The target was ATP synthase subunit delta from the Microgenomates group, possibly a single domain of it.

Target sequence: MDENKVAPTIIGVVSSVETNEEQRRKIKDKALQIFDLKSADFRFSVDKTLIGGFVLLYKSMVLDLSIKRKLSEMV

Starting minibinder: DKRAEKIMRENRGEFREIYEEWGKYSRSEIDLVIISLEANLEKMDPNSKKYIIFELLLTIMQALAGDEEAKEFVRKMLN

Modelled complex:
Amino acid sequence: MDENKVAPTIIGVVSSVETNEEQRRKIKDKALQIFDLKSADFRFSVDKTLIGGFVLLYKSMVLDLSIKRKLSEMV
Amino acid sequence: DKRAEKIMRENRGEFREIYEEWGKYSRSEIDLVIISLEANLEKMDPNSKKYIIFELLLTIMQALAGDEEAKEFVRKMLN
């Protein structure tokens, strides 16, 4: 890799259900705002063990916006 | 909706805890949770108890995001 080339910033998004293009666009916009970034390469995946919310992965940070513990207590 | 009010009443402590905990998050973080709840609701049976729980959670998150109708509902049901 050329030393003058900046490696892309990668954000992982783990959701509980599949998302469509419009939803993904909104998610990307909010994730960029949360991490104060202008752009990033996004990697979407689904983990059905999440009952609700998202988990965002940025560098070595994990931002857990899931509500699965509270939901499992209700259902 | 009487069914939603019953579920809120039966789980008031849990919903209050969620409201208080998520009041600490940024607006962008709350907006992401709203998107998630909406995406989940699109794929759920609207007659299910889970659907009602997710609608109540959506209302709580909307209240945290400043929606005035949602705030009134939360004030009434969690106090």

All structures and effects described here were computed, and none was measured experimentally.

## Variant 1: K49R

K49R, in helix 3, was predicted to be harmless. The lysine had only grazed target M74, whereas arginine hydrogen-bonded to its backbone. That bond brought no evident advantage, so the starting design remained the parent.

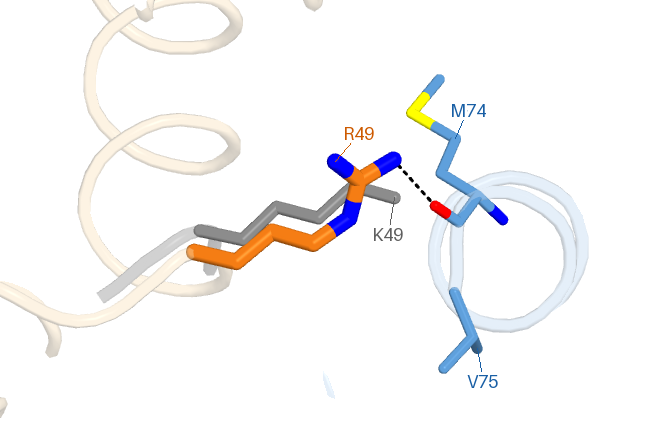
K49R near target M74 and V75, with the old side chain gray, the new one orange and target residues blue. These views use one predicted model apiece and draw its polar contacts as dashes; a bond that most other predictions lack is treated as absent in the text.

## Variant 2: S28M+I35M+N40M

The helix 2 substitutions S28M+I35M+N40M were predicted to be very harmful and were dropped. In the parent, S28 and N40 hydrogen-bonded to target Q33 and S16, respectively, and I35 lay against target K26, I27 and F54. The variant could not be placed reliably on the target, leaving the cause unresolved.

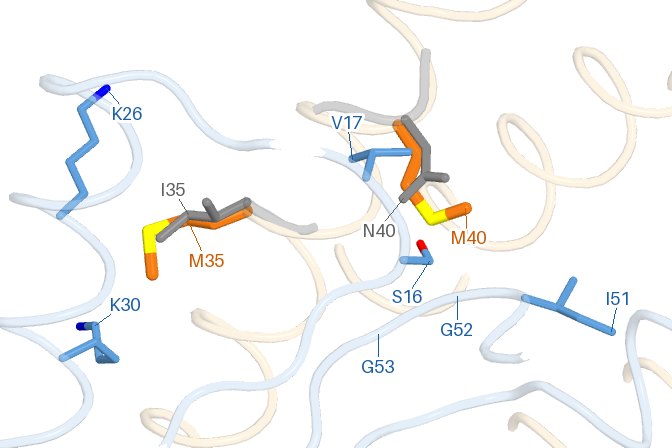
N40M and I35M, with target residues including S16, V17, K26 and K30.

## Variant 3: E14P

The prediction for E14P, in helix 1, was neutral. Glutamate had skimmed target E73 and M74; proline rested on M74, and binder L57 picked up target I67. The extra packing made no appreciable difference, and the parent stayed.

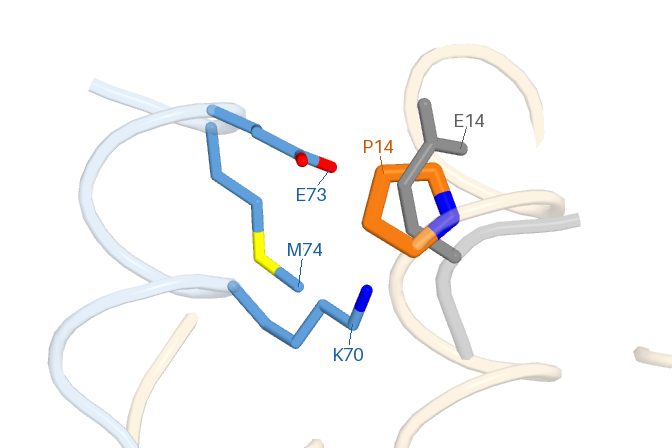
E14P beside target K70, E73 and M74.

## Variant 4: Y25A+L32K+F54W

Y25A+L32K+F54W was predicted to be harmless, though it was not kept. Binder L32, in helix 2, had nestled among target I27, K30, I34, F54, L56 and L65. Lysine, poorly suited to such a greasy pocket, lay against target V17 instead, and the binder shifted. Its loop residue 25 lost target L65, while W54, like the phenylalanine before it, touched target I51 and L71. New contacts from binder V33 and L37 to target I51 may have offset the losses.

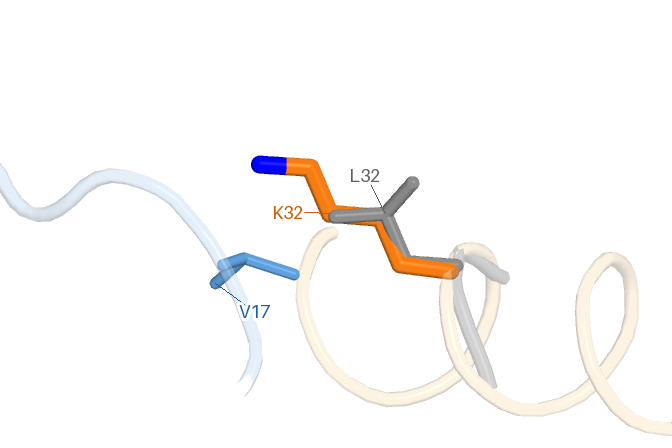
L32K near target V17, with the old binder superimposed on the new pose.

## Variant 5: S28P

S28P was predicted to be helpful and entered the parent. Serine had hydrogen-bonded to target Q33 and touched I34; proline gave up the bond and set its ring against target K30, Q33 and I34. Elsewhere, binder L57 gained target I67 and binder L32 lost target L56. Proline is well tolerated at the start of a helix, so it may have steadied helix 2 while adding nonpolar surface.

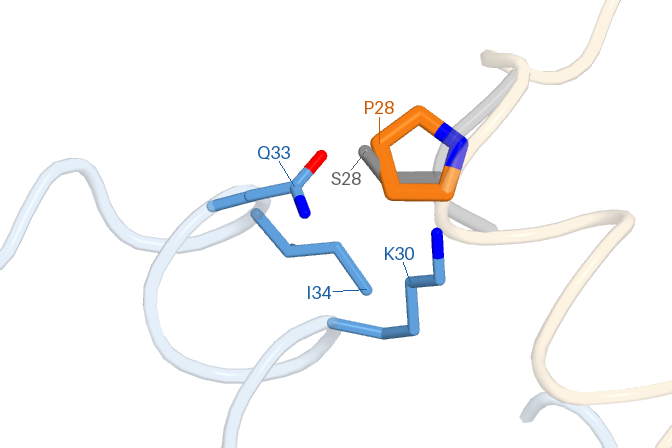
S28P with target K30, Q33 and I34.

## Variant 6: R12K

No real change was predicted for R12K, in helix 1, and it was not retained. Neither side chain made lasting contact with the target, and the positive charge was preserved, which probably explains the indifference.

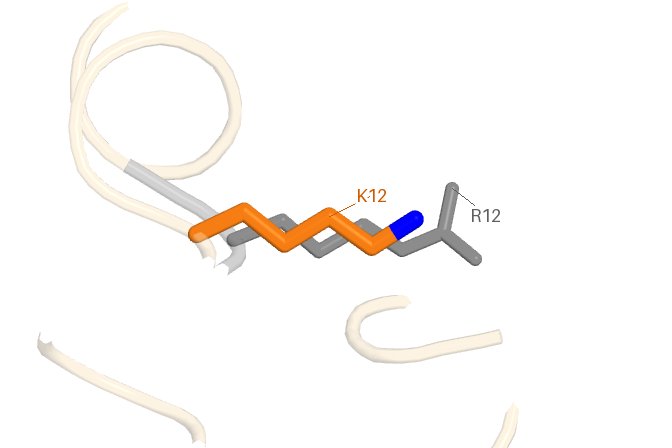
R12K, with no target residue close enough to draw.

## Variant 7: E17K+I35F+F54H

Together, E17K+I35F+F54H were predicted to be harmful, and the parent stood. Reversing the charge at binder position 17 removed its salt bridge to target K70, although binder E21 formed one instead. F35 touched target K26 and K30, giving up the isoleucine's contacts with target I27 and F54. In helix 3, H54 traded packing against target L71 for contact with I51, including a backbone hydrogen bond. Lost hydrophobic packing may have mattered, but no substitution was isolated.

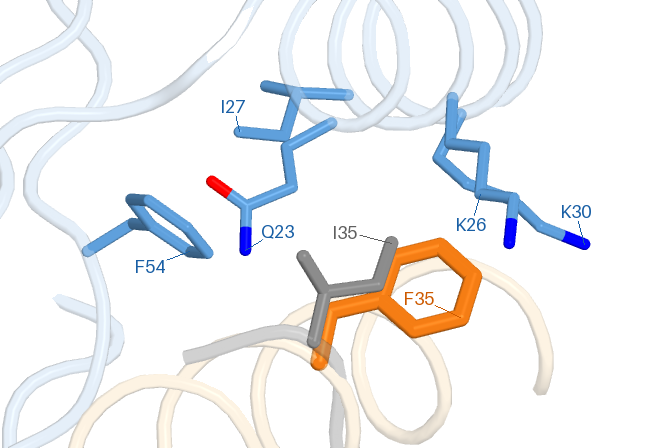
I35F among target Q23, K26, I27, K30 and F54.

## Variant 8: E14P+W22F+A39I+M61F

E14P+W22F+A39I+M61F, predicted to be helpful, became the parent. In helix 1, P14 reached target E73 as well as M74, and F22 met target I67 where tryptophan had met L65. I39 settled against target Q23, which alanine had hardly reached, and F61 in helix 3 made a new contact with target I67. Binder N11 also gained a hydrogen bond to the backbone of target V75. Better nonpolar coverage is a plausible explanation. E14P alone had been neutral in an earlier parent, suggesting that the gain needed at least one of the others.

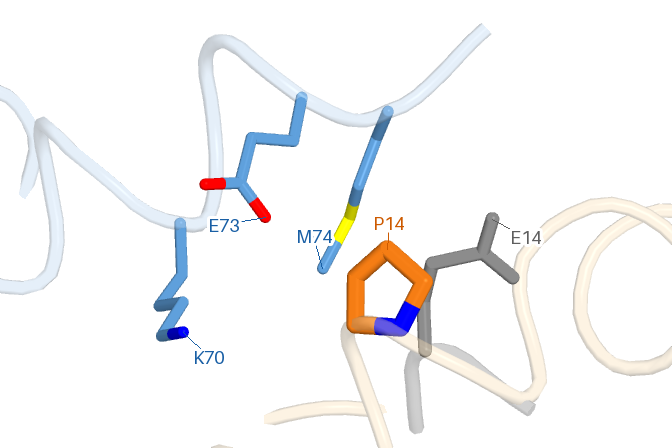
E14P in this combination, with target K70, E73 and M74.

## Variant 9: E29A+D31Y

Replacing two helix 2 acids through E29A+D31Y was predicted to be harmful, so both acids stayed. Alanine kept the glutamate's contacts with target I34 and L65 but fell short of L63. Tyrosine still leaned on target K30 but could not replace the aspartate's salt bridge. Either loss could have contributed.

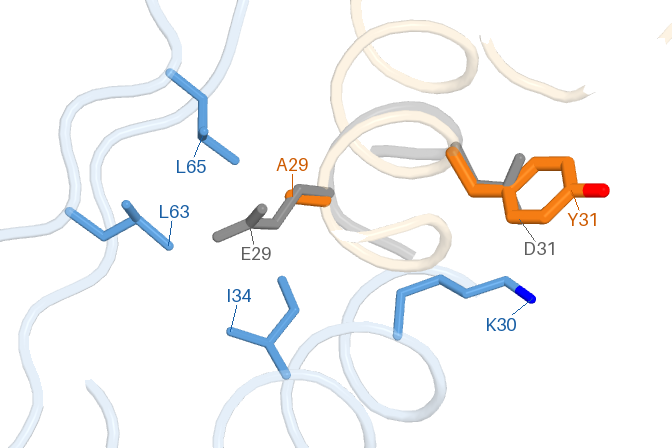
E29A and D31Y with target K30, I34, L63 and L65.

## Variant 10: N11F+L32A+N40S+K76R

N11F+L32A+N40S+K76R was predicted to be severely harmful and was discarded. A32 only brushed the pocket that leucine had filled. F11 kept target M74 but lost the hydrogen bond to V75, and S40 lost the one to target S16. Binder position 76, in helix 4, had no stable contact either way. An underfilled pocket is a plausible cost, though it cannot be separated from the missing bonds.

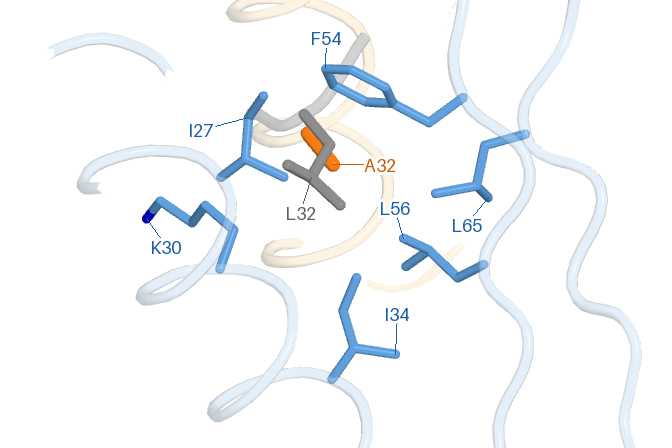
L32A among target I27, K30, I34, F54, L56 and L65.

## Variant 11: Y25F+L57A

The pair Y25F+L57A was predicted to be harmful and went no further. Binder residue 25 lay against target L65 with or without its hydroxyl. In helix 3, alanine lost the leucine's contact with target I67 and scarcely reached L71. Hydrogen bonds from binder N11 and K49 to target V75 also disappeared, suggesting a wider loosening of this end of the interface.

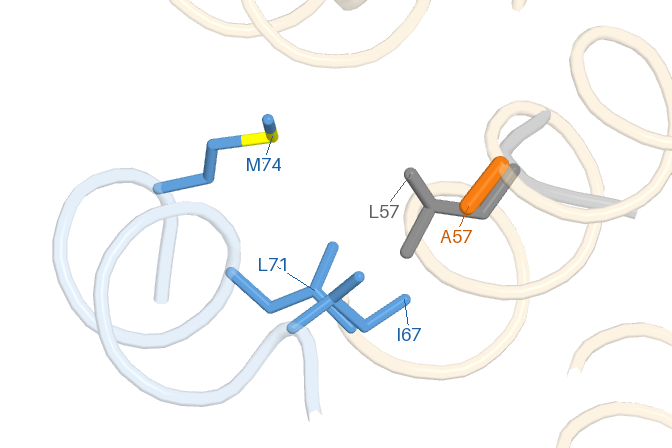
L57A near target I67, L71 and M74.

## Variant 12: D1S+N40L+M77E

D1S+N40L+M77E was predicted to be helpful, and all three were carried forward. Only binder position 40 contacted the target, exchanging a hydrogen bond with S16 for packing against V17. Leucine suits a valine neighbor and is easier to strip of water than an amide, but effects from the other two substitutions could not be excluded. Nor was hydrophobicity here a guarantee, given the earlier variant containing N40M.

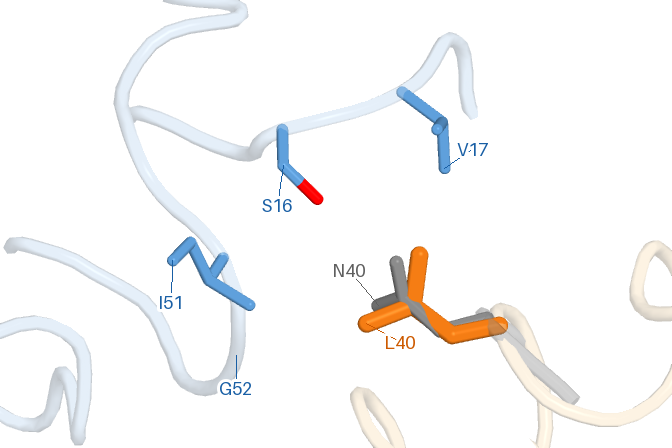
N40L with target S16, V17, I51 and G52.

## Variant 13: K49M+I53Y

In helix 3, K49M+I53Y was predicted to be harmless and left the parent unchanged. Methionine lost the lysine's hydrogen bond to the backbone of target V75. Tyrosine supplied one in its place and rested on target M74, which isoleucine had only grazed. The two changes may have cancelled out.

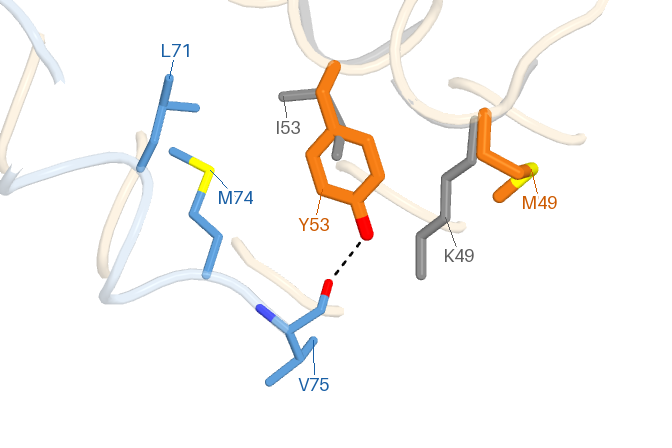
I53Y and K49M near target L71, M74 and V75.

## Variant 14: P28F+E29N+D31E+V33P

A strongly harmful effect was predicted for P28F+E29N+D31E+V33P, which was dropped. In the parent, P28 and E29 both touched target I34, D31 paired with target K30, and V33 made only glancing contact. The variant gave no trustworthy binding arrangement to compare. A proline inside helix 2 could have broken its backbone hydrogen bonding, but that was not tested separately.

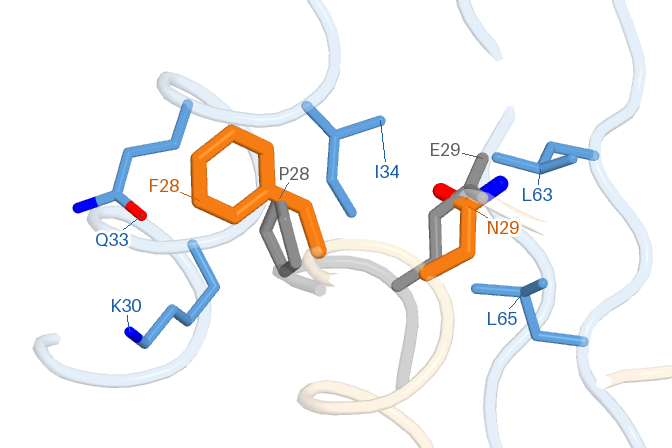
P28F and E29N with target K30, Q33, I34, L63 and L65.

## Variant 15: N11L+P28S+A65S+L78F

N11L+P28S+A65S+L78F was predicted to be harmful and was not adopted. L11 retained target M74, but its side chain could not hydrogen-bond to V75. S28 regained its bond to target Q33 at the expense of the proline's broader packing, while binder positions 65 and 78 stayed off the interface. Since S28P alone had helped, reversing it probably contributed.

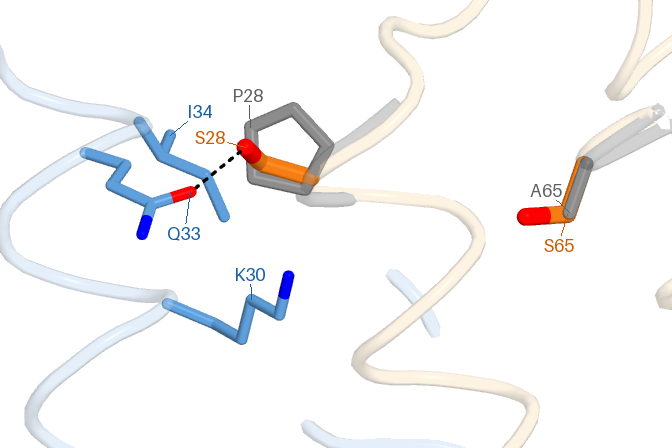
P28S and A65S, with target K30, Q33 and I34.

## Variant 16: F15L+I18Y

The helix 1 pair F15L+I18Y was predicted to be helpful and was kept. L15 preserved the contact with target M74. Where isoleucine had touched only target K70, Y18 also lay against I67 and hydrogen-bonded to the backbone of target I67 and L71. Binder E10 and I53 gained target V75 and M74, respectively; binder F22 and L57 lost target I67, and binder F54 lost target I51. The tyrosine's reach and hydroxyl may have outweighed those losses, although it was never tried without F15L.

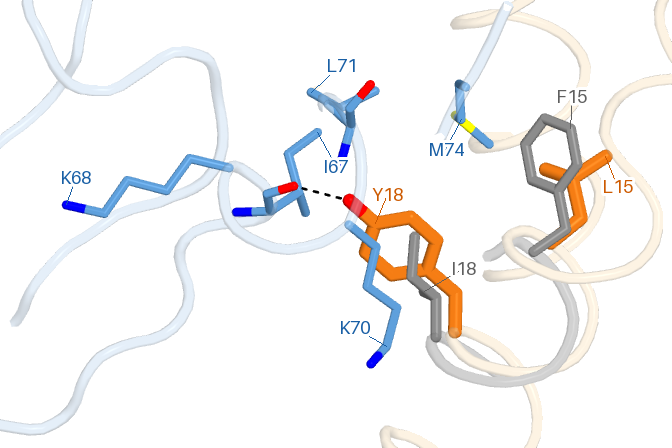
I18Y and F15L with target I67, K68, K70, L71 and M74.

## The final design

Variant 16 was the best overall, predicted to be far better than the start. It carried D1S+E14P+F15L+I18Y+W22F+S28P+A39I+N40L+M61F+M77E.

Final sequence: SKRAEKIMRENRGPLREYYEEFGKYSRPEIDLVIISLEILLEKMDPNSKKYIIFELLLTIFQALAGDEEAKEFVRKELN

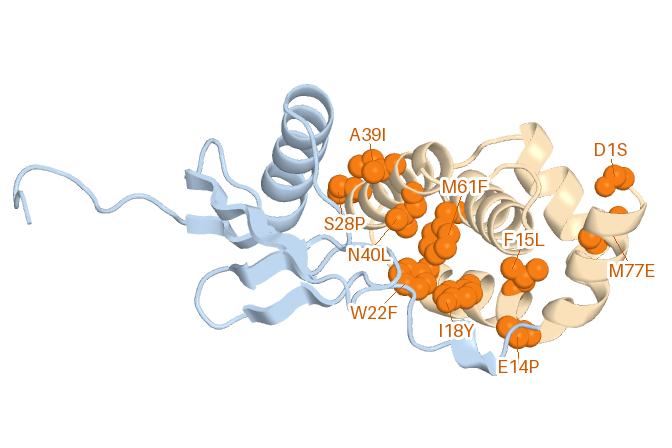
The final complex, with the target pale blue, the binder pale orange and side chains that differ from the start as orange spheres.

## What the target wanted

On binder helix 2, the predictions favored proline at 28 against target Q33 and I34, the only gain traced to a single substitution. They also favored designs with aliphatic side chains along this helix: L32 in the pocket around target F54 and L65, I35 beside it, I39 on target Q23 and L40 on target V17. Around these, binder D31 paired with target K30, E29 reached target L63, and S36 bonded to the backbone of target G53.

Along target I67 to V75, the favored designs combined nonpolar packing from binder P14, L15, I53 and F54 with side chains that donate hydrogen bonds to the target backbone, namely N11, Y18 and K49. An acid at binder position 17 complemented target K70.

The predictions disfavored combinations that cut binder L32 or L57 down to alanine, removed the acid at 17 or 31, made position 11 nonpolar, replaced I35 with methionine or phenylalanine, or put proline inside helix 2. Each of these came with other substitutions, so its individual cost remained uncertain.